Side-chain changes in a minibinder for pyridoxamine 5'-phosphate oxidase

The target is pyridoxamine 5'-phosphate oxidase, with this sequence: MKKLDTTKLTDEQIEFFNSHLPYMATVNANGVPQVGPKASLKAIDASTIQYLEKTKSTAYANLKNGSVAAIVVADVPTHKAFRVLGHAEIHEGDDYAKKIVSGTDTPEAFVVNIKIEEIDA

The starting binder is: MTVDEAIEKFKEYFKEEEEKGIFDVDFSPIKSLDELEILLRLAKNAAKGDAKKAEEDIDEFFNN

Computed backbone of the complex, before any changes:
């Protein structure tokens, strides 16, 4: 993968992101990584990946402590993949979060916006 | 092997890392061997402190 000269996703990259299972990696203050699938991760515009934080687990604690988020999507049959790097803008039950989670199965979820800082493709 | 069988082997393989809080993985979104393979590749990189043991056991699991 190579770092792109833009921090904006193309429409094709948005469609690719939103049609594959995303995986997110974070690190704690000691450099210990956590990685896992995050099915609710969605590219909501060219600059923002959003997910609903339901479990408030290790990944969330890492983001809240200032960890970078590394998010990858891949299509194994075609060997196509790209990665985004960014940091979290966290919405814990504020007016923004309530508007997004209202009417969902998890209205208590926190909303996490990953603001894209780097795209590797 | 089935996706569920592969997930159970993945969990056993990383049991010590999970108990130490290194992996906190929700497997419910994983519906295919391809999706699990992506997670496995990412987990090998994340477990570099234990990478020698993890790589040997993972390579045997998926290549044999």
């Amino acid at each position: 993968m190579k770092k792109l000269d833009t921090t904006k996703l193309t429409d094709e990259q948005i469609e690719f992101f939103n049609s594959h299972l995303p995986y997110m990696a974070t690190v704690n203050a000691n450099g210990v990584p956590q990685v896992g699938p995050k099915a609710s991760l969605k590219a909501i515009d060219a600059s923002t990946i959003q997910y609903l934080e339901k479990t408030k687990s290790t990944a969330y604690a890492n983001l809240k402590n200032g960890s970078v988020a590394a998010i990858v999507v891949a299509d194994v049959p075609t060997h196509k993949a790209f990665r985004v790097l960014g940091h979290a803008e966290i919405h814990e039950g504020d007016d923004y979060a309530k508007k997004i989670v209202s009417g969902t199965d998890t209205p208590e979820a926190f909303v996490v916006n990953i603001k894209i800082e780097e795209i590797d493709a | 092997m089935t996706v569920d069988e592969a997930i159970e082997k993945f969990k056993e393989y990383f049991k010590e890392e999970e108990e130490k809080g290194i992996f906190d993985v929700d497997f419910s979104p994983i519906k295919s061997l391809d999706e699990l393979e992506i997670l496995l590749r990412l987990a090998k990189n994340a477990a570099k402190g234990d990478a020698k043991k993890a790589e040997e056991d993972i390579d045997e699991f998926f290549n044999n």

All structures and outcomes here are computed predictions, plausible but untested by experiment.

Round 1 makes the substitutions V25I and E35H, which together are predicted to outperform the starting binder. On the binder's strand, I25 makes only light contact, as valine does. In its second helix, H35 keeps glutamate's packing against target L21 and the backbone hydrogen bond to target Y23. Removing a negative charge beside these largely nonpolar residues may help, but neither substitution is tested alone. This design becomes the current lead.

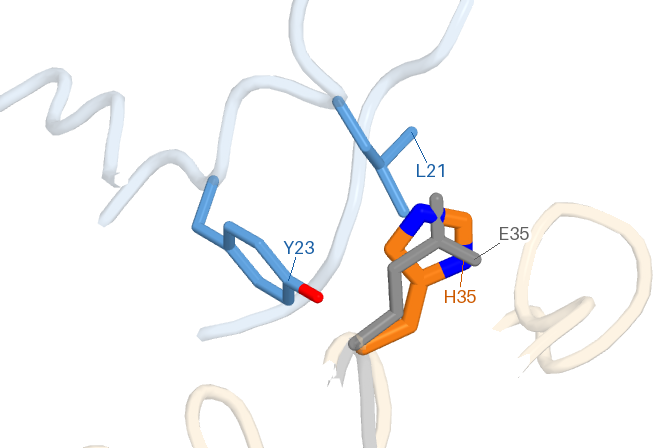
Binder E35H beside target L21 and Y23, with the old side chain gray, the new one orange and target residues blue. Dashes in these pictures mark polar contacts in a single prediction; the description keeps to bonds found in a majority of the models.

For round 2, consider D24E and K48G. Relative to the current lead, predicted affinity rises. The longer E24 on the strand keeps the hydrogen bonds to target Q34 and T58, though it no longer packs against T58, and binder F23 settles against target V35. Loop position 48 has no lasting target contact either way. The contacts do not single out a cause, and both substitutions are kept.

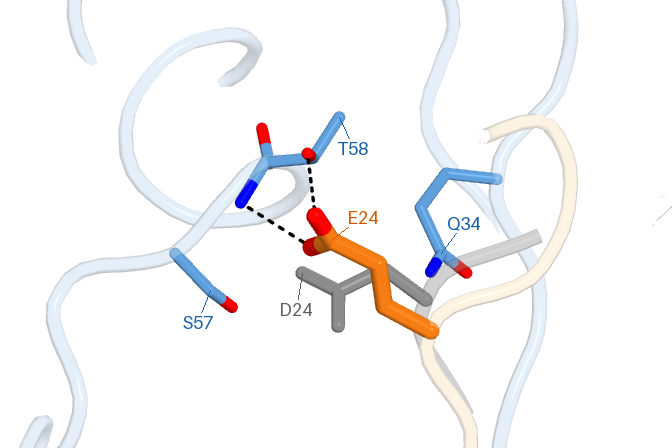
Binder D24E with target Q34, S57 and T58.

In round 3, I22V with H35R is worth a look, because it is expected to impair binding severely. Loop residue 22 still only grazes the target, and R35 retains histidine's contacts with target L21 and Y23. A long, charged arginine may suit that patch poorly, but the contacts themselves do not explain the drop. The lead is unchanged.

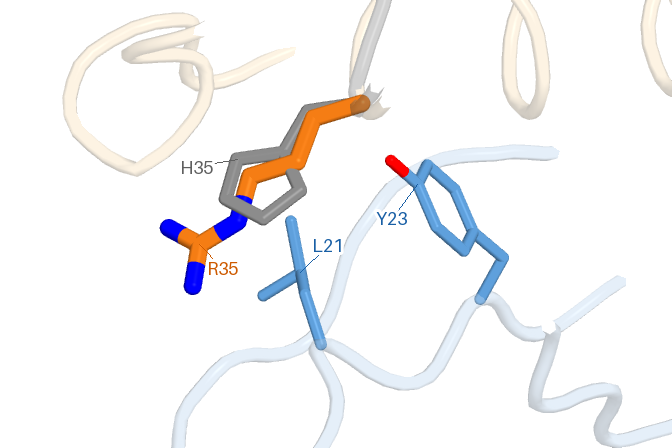
Binder H35R next to target L21 and Y23.

Round 4 pairs I22R with P29G, and the result is predicted to fall far short of the current lead. R22 stays at the fringe of the interface. In the loop after the strand, proline rests against target L21, P37 and A39, whereas glycine only brushes L21 and P37. Binder F23 shifts from target V35 to P33, and binder E24 trades hydrogen bonds involving target Q34 and the T58 backbone for backbone pairing with P33. Which change matters is unclear, and the pair is dropped.

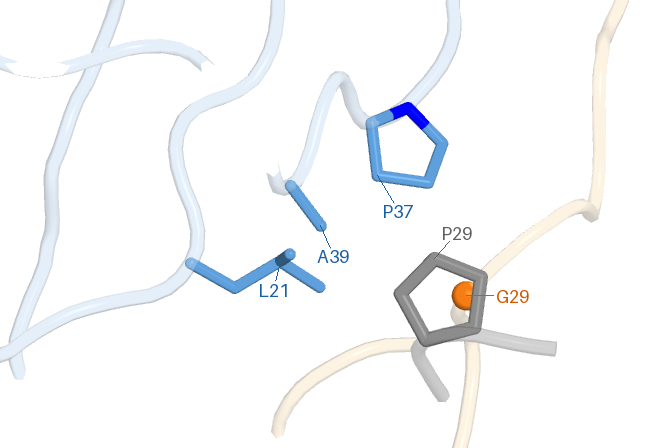
Binder P29G with target L21, P37 and A39.

For round 5, consider I30V. Modelled affinity is much lower than the current lead's. Isoleucine in this binder loop packs against target P37, while valine, one carbon smaller, hardly reaches it. Binder L39 picks up contact with P37, evidently without compensating. Because the substitution stands alone, it suggests that isoleucine's nonpolar reach matters here, and I30 stays.

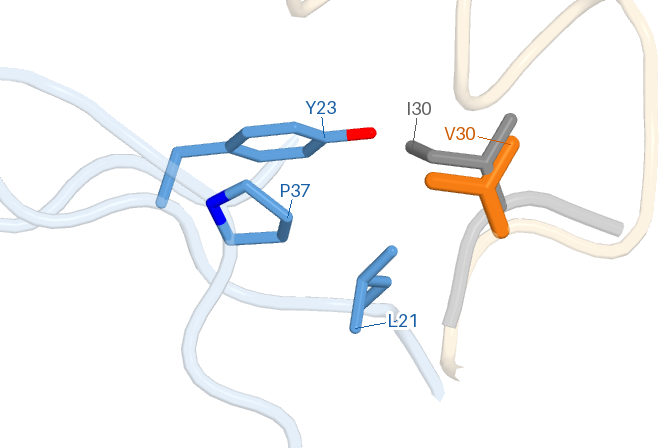
Binder I30V among target L21, Y23 and P37.

In round 6, the set F23I, P29G and A47L merits a look, because it improves predicted binding. In the loop before the strand, I23 lies against target P33 where phenylalanine lies against V35. G29 again gives up proline's packing, and helix position 47 has no stable target contact before or after. Binder E24 exchanges its hydrogen bonds involving target Q34 and the T58 backbone for backbone pairing with both P33 and V35, as neighboring strands do in a sheet.

That fuller pairing may underlie the gain, though no single substitution can claim it. Comparison with round 4 shows that P29G can appear in either a better or a worse design, depending on its company. All three substitutions join the lead.

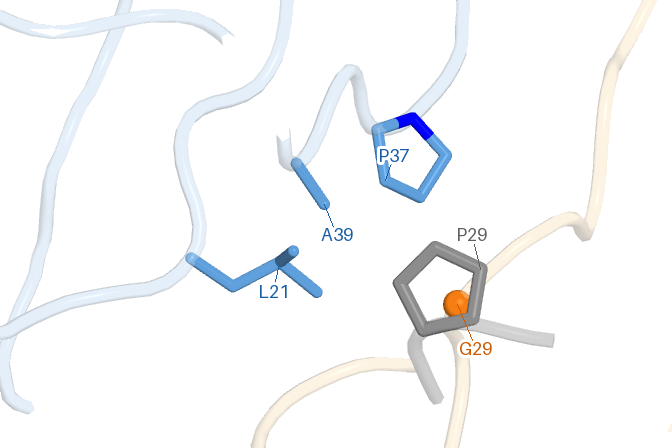
Binder P29G alongside target L21, P37 and A39.

Round 7 introduces D26L, which is predicted to underperform the current lead by a wide margin. D26, on the binder's strand, shares a backbone hydrogen bond with target V35, but the leucine variant cannot be placed reliably on the target. Leucine has the same backbone groups, so the effect is probably indirect, perhaps through aspartate's polarity or its influence on local shape. D26 is retained.

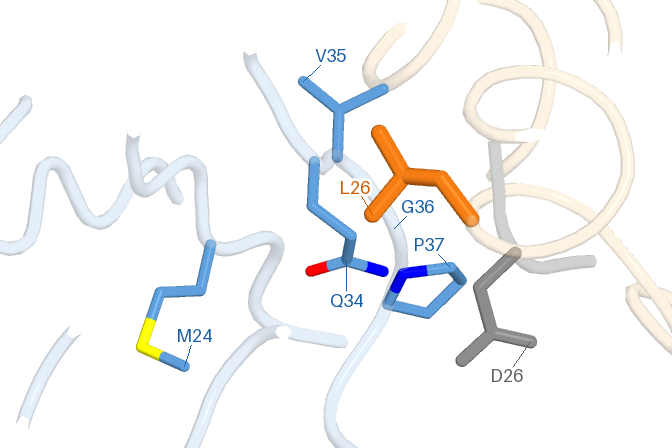
Binder D26L, laid onto the earlier design's pose, near target Q34, V35, G36 and P37.

For round 8, consider D34V, L42Y and A43Y, all in the second helix. Expected affinity falls sharply, and no dependable bound arrangement emerges. In the lead, D34 rests on target V76, L42 fits against target Y23 and V35, and A43 skims V35. Adjacent bulky tyrosines could overcrowd this face, although D34V may also contribute. None is kept.

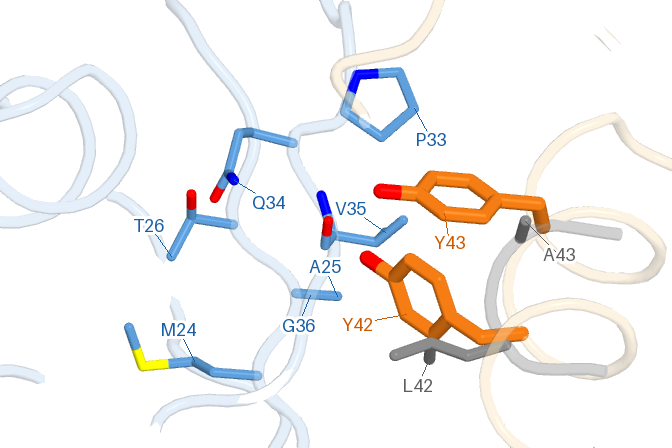
Binder L42Y and A43Y, overlaid on the earlier design's pose, with target M24 to T26 and P33 to G36.

In round 9, S28E, I38L and L39F deserve a look, because together they greatly weaken predicted binding. Loop position 28 remains a marginal contact. In the helix, L38 holds target Y23 and A74 but loses V76, while F39 adds target G36 and P37 to leucine's contacts with Y23 and V35. Meanwhile, binder I25 loses its packing on target V35, binder D26 loses its backbone bond there, and binder E37 stops packing on target V76. The larger ring may displace the strand, a reminder that local gains can cost contacts elsewhere. The lead stands.

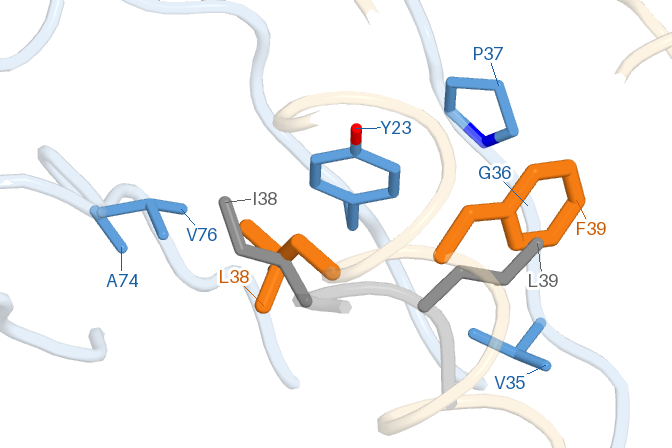
Binder L39F and I38L with target Y23, V35, G36, P37, A74 and V76.

Round 10 combines S28I, H35L and E37I, and is predicted to do far worse than the current lead. In the lead, S28 grazes target P37, H35 engages target L21 and Y23, and E37 leans on target V76. With all three made nonpolar, the binder's placement is too uncertain to read new contacts. Added hydrophobicity does not automatically suit a nonpolar surface, and the set is discarded.

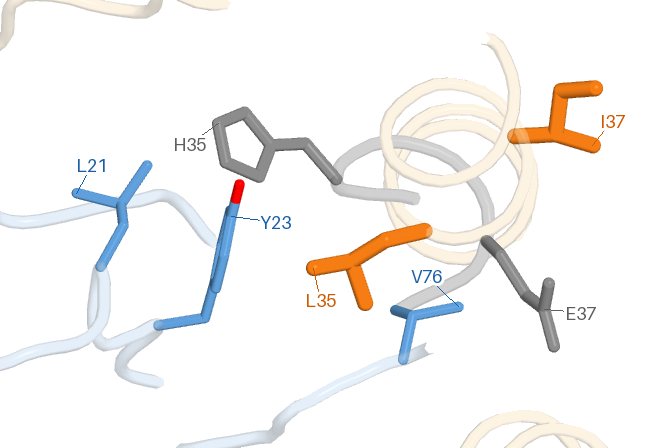
Binder H35L and E37I with target L21, Y23 and V76.

For round 11, consider N45E. Predicted affinity rises above that of the current lead. Asparagine at this point in the second helix finds no steady partner on the target, whereas glutamate forms a salt bridge with target R83. Its extra length and negative charge complement the arginine, which probably explains the gain from this lone substitution. E45 is carried forward.

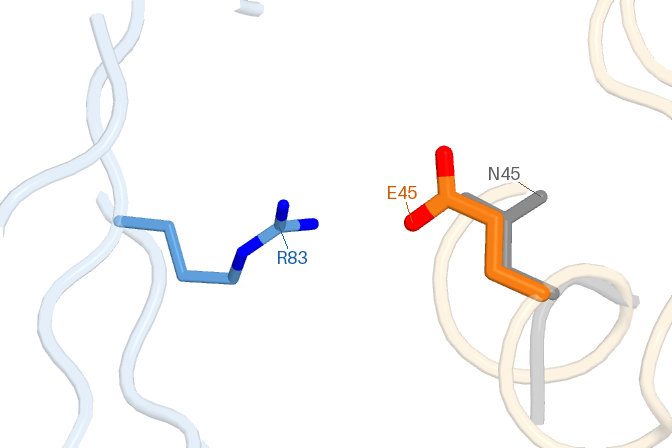
Binder N45E and target R83.

In round 12, G49L is worth a look, because it is modelled to impair binding. Neither residue at this loop position holds contact with the target, so the interface offers no explanation. Glycine allows backbone angles that leucine disfavors, and the turn between the binder's helices may need them. G49 remains.

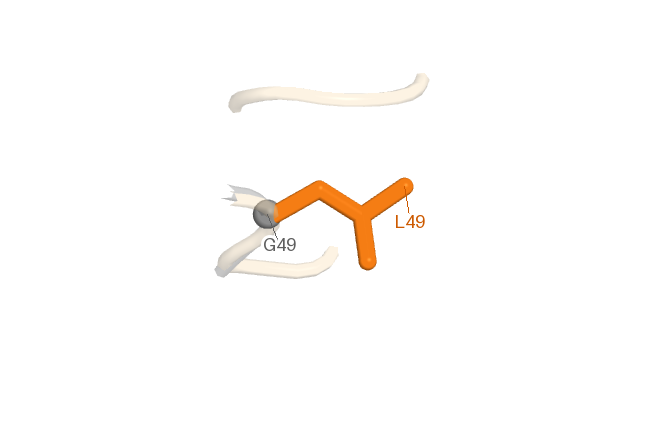
Binder G49L, with no target residue near enough to draw.

Round 13 brings Y13V and F61V, which are predicted to underperform the current lead. They sit in the binder's first and third helices, without stable target contact before or after. Even so, binder L39 gains packing on target G36, and binder E37 loses it on target V76. Shrinking these aromatic side chains may loosen the fold that supports the binding face. Neither substitution is adopted.

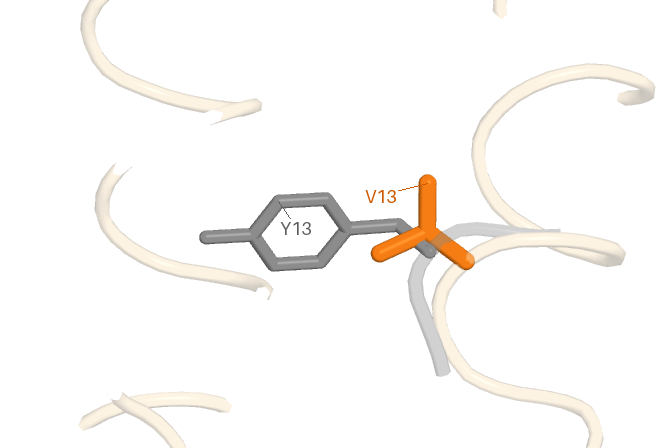
Binder Y13V, with no target residue within drawing range.

For round 14, consider L39K and E45D. Computed affinity drops steeply, and the variant has no trustworthy position on the target. Lysine would put a charge where leucine nestles against target Y23 and V35, and the shorter aspartate might struggle to reach target R83. Either could hurt, and the lead keeps L39 and E45.

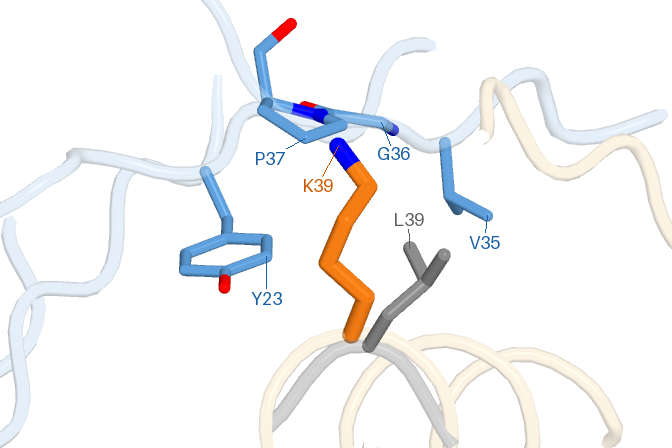
Binder L39K, placed on the earlier design's pose, with target Y23, V35, G36 and P37.

In round 15, I22R, S32T and G49L merit a look, because they are expected to weaken binding. Position 22 brushes target V32 and P33 with either side chain, and loop positions 32 and 49 still lack firm target contact. G49L is a plausible cause, since it lowers predicted affinity alone in round 12. The lead is unchanged.

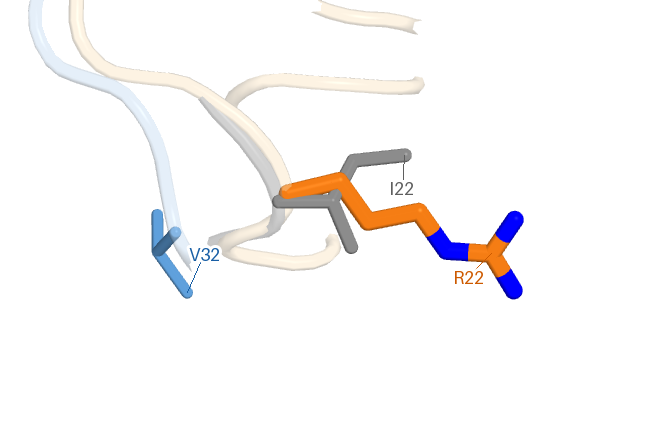
Binder I22R near target V32.

Round 16 pairs I22R with A51E, and is predicted to roughly match the current lead. R22 keeps the same light contact with target V32 and P33, and position 51, in the third helix, engages the target with neither residue. Unless the effects cancel, arginine is tolerated at 22 in this lead, which strengthens the case against G49L in round 15. The pair is not taken up.

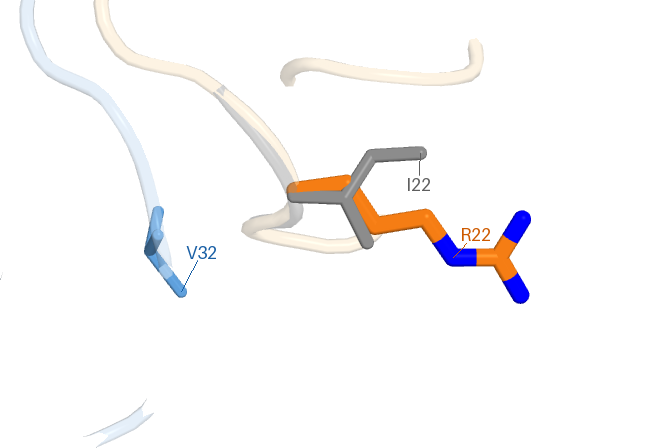
Binder I22R shown with target V32.

The best design is the lead from round 11, predicted to bind far better than the start. It carries F23I, D24E, V25I, P29G, E35H, N45E, A47L and K48G.

Its sequence is: MTVDEAIEKFKEYFKEEEEKGIIEIDFSGIKSLDHLEILLRLAKEALGGDAKKAEEDIDEFFNN

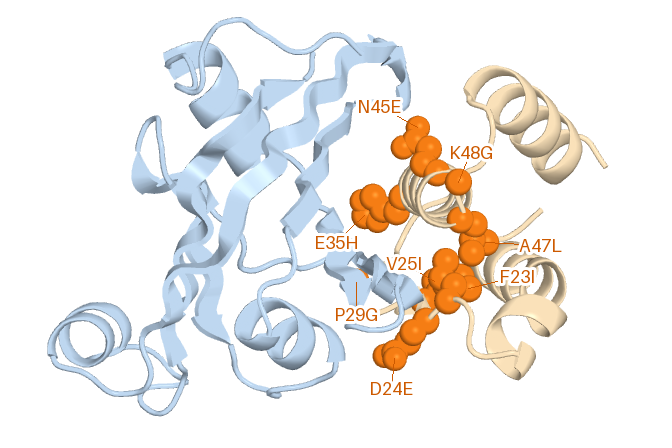
The whole final complex, with the target pale blue, the binder pale orange and side chains that differ from the start as orange spheres.

Against this target, the predictions favor a binder strand that pairs its backbone with target P33 and V35. Binder E24 and D26 supply that pairing, and E24 also hydrogen bonds to target T58. Around them, isoleucines at binder positions 23, 25 and 30 cover target P33, V35 and P37 respectively, with the clearest evidence for I30.

On the second helix, they favor medium-sized aliphatic side chains, I38, L39 and L42, over the patch formed by target Y23, V35, A74 and V76, with the small binder A46 against target P33. Polar residues border this core: binder H35 at target L21 and Y23, binder D34 and E37 at target V76, and a glutamate at binder position 45 reaching target R83.

The predictions disfavor shortening binder I30 and putting leucine in place of binder D26 or G49. Less certainly, because these substitutions come in groups, they argue against aromatic bulk or charge in the helix's nonpolar face, arginine or leucine at binder position 35, and trimming the aromatic residues of the supporting helices.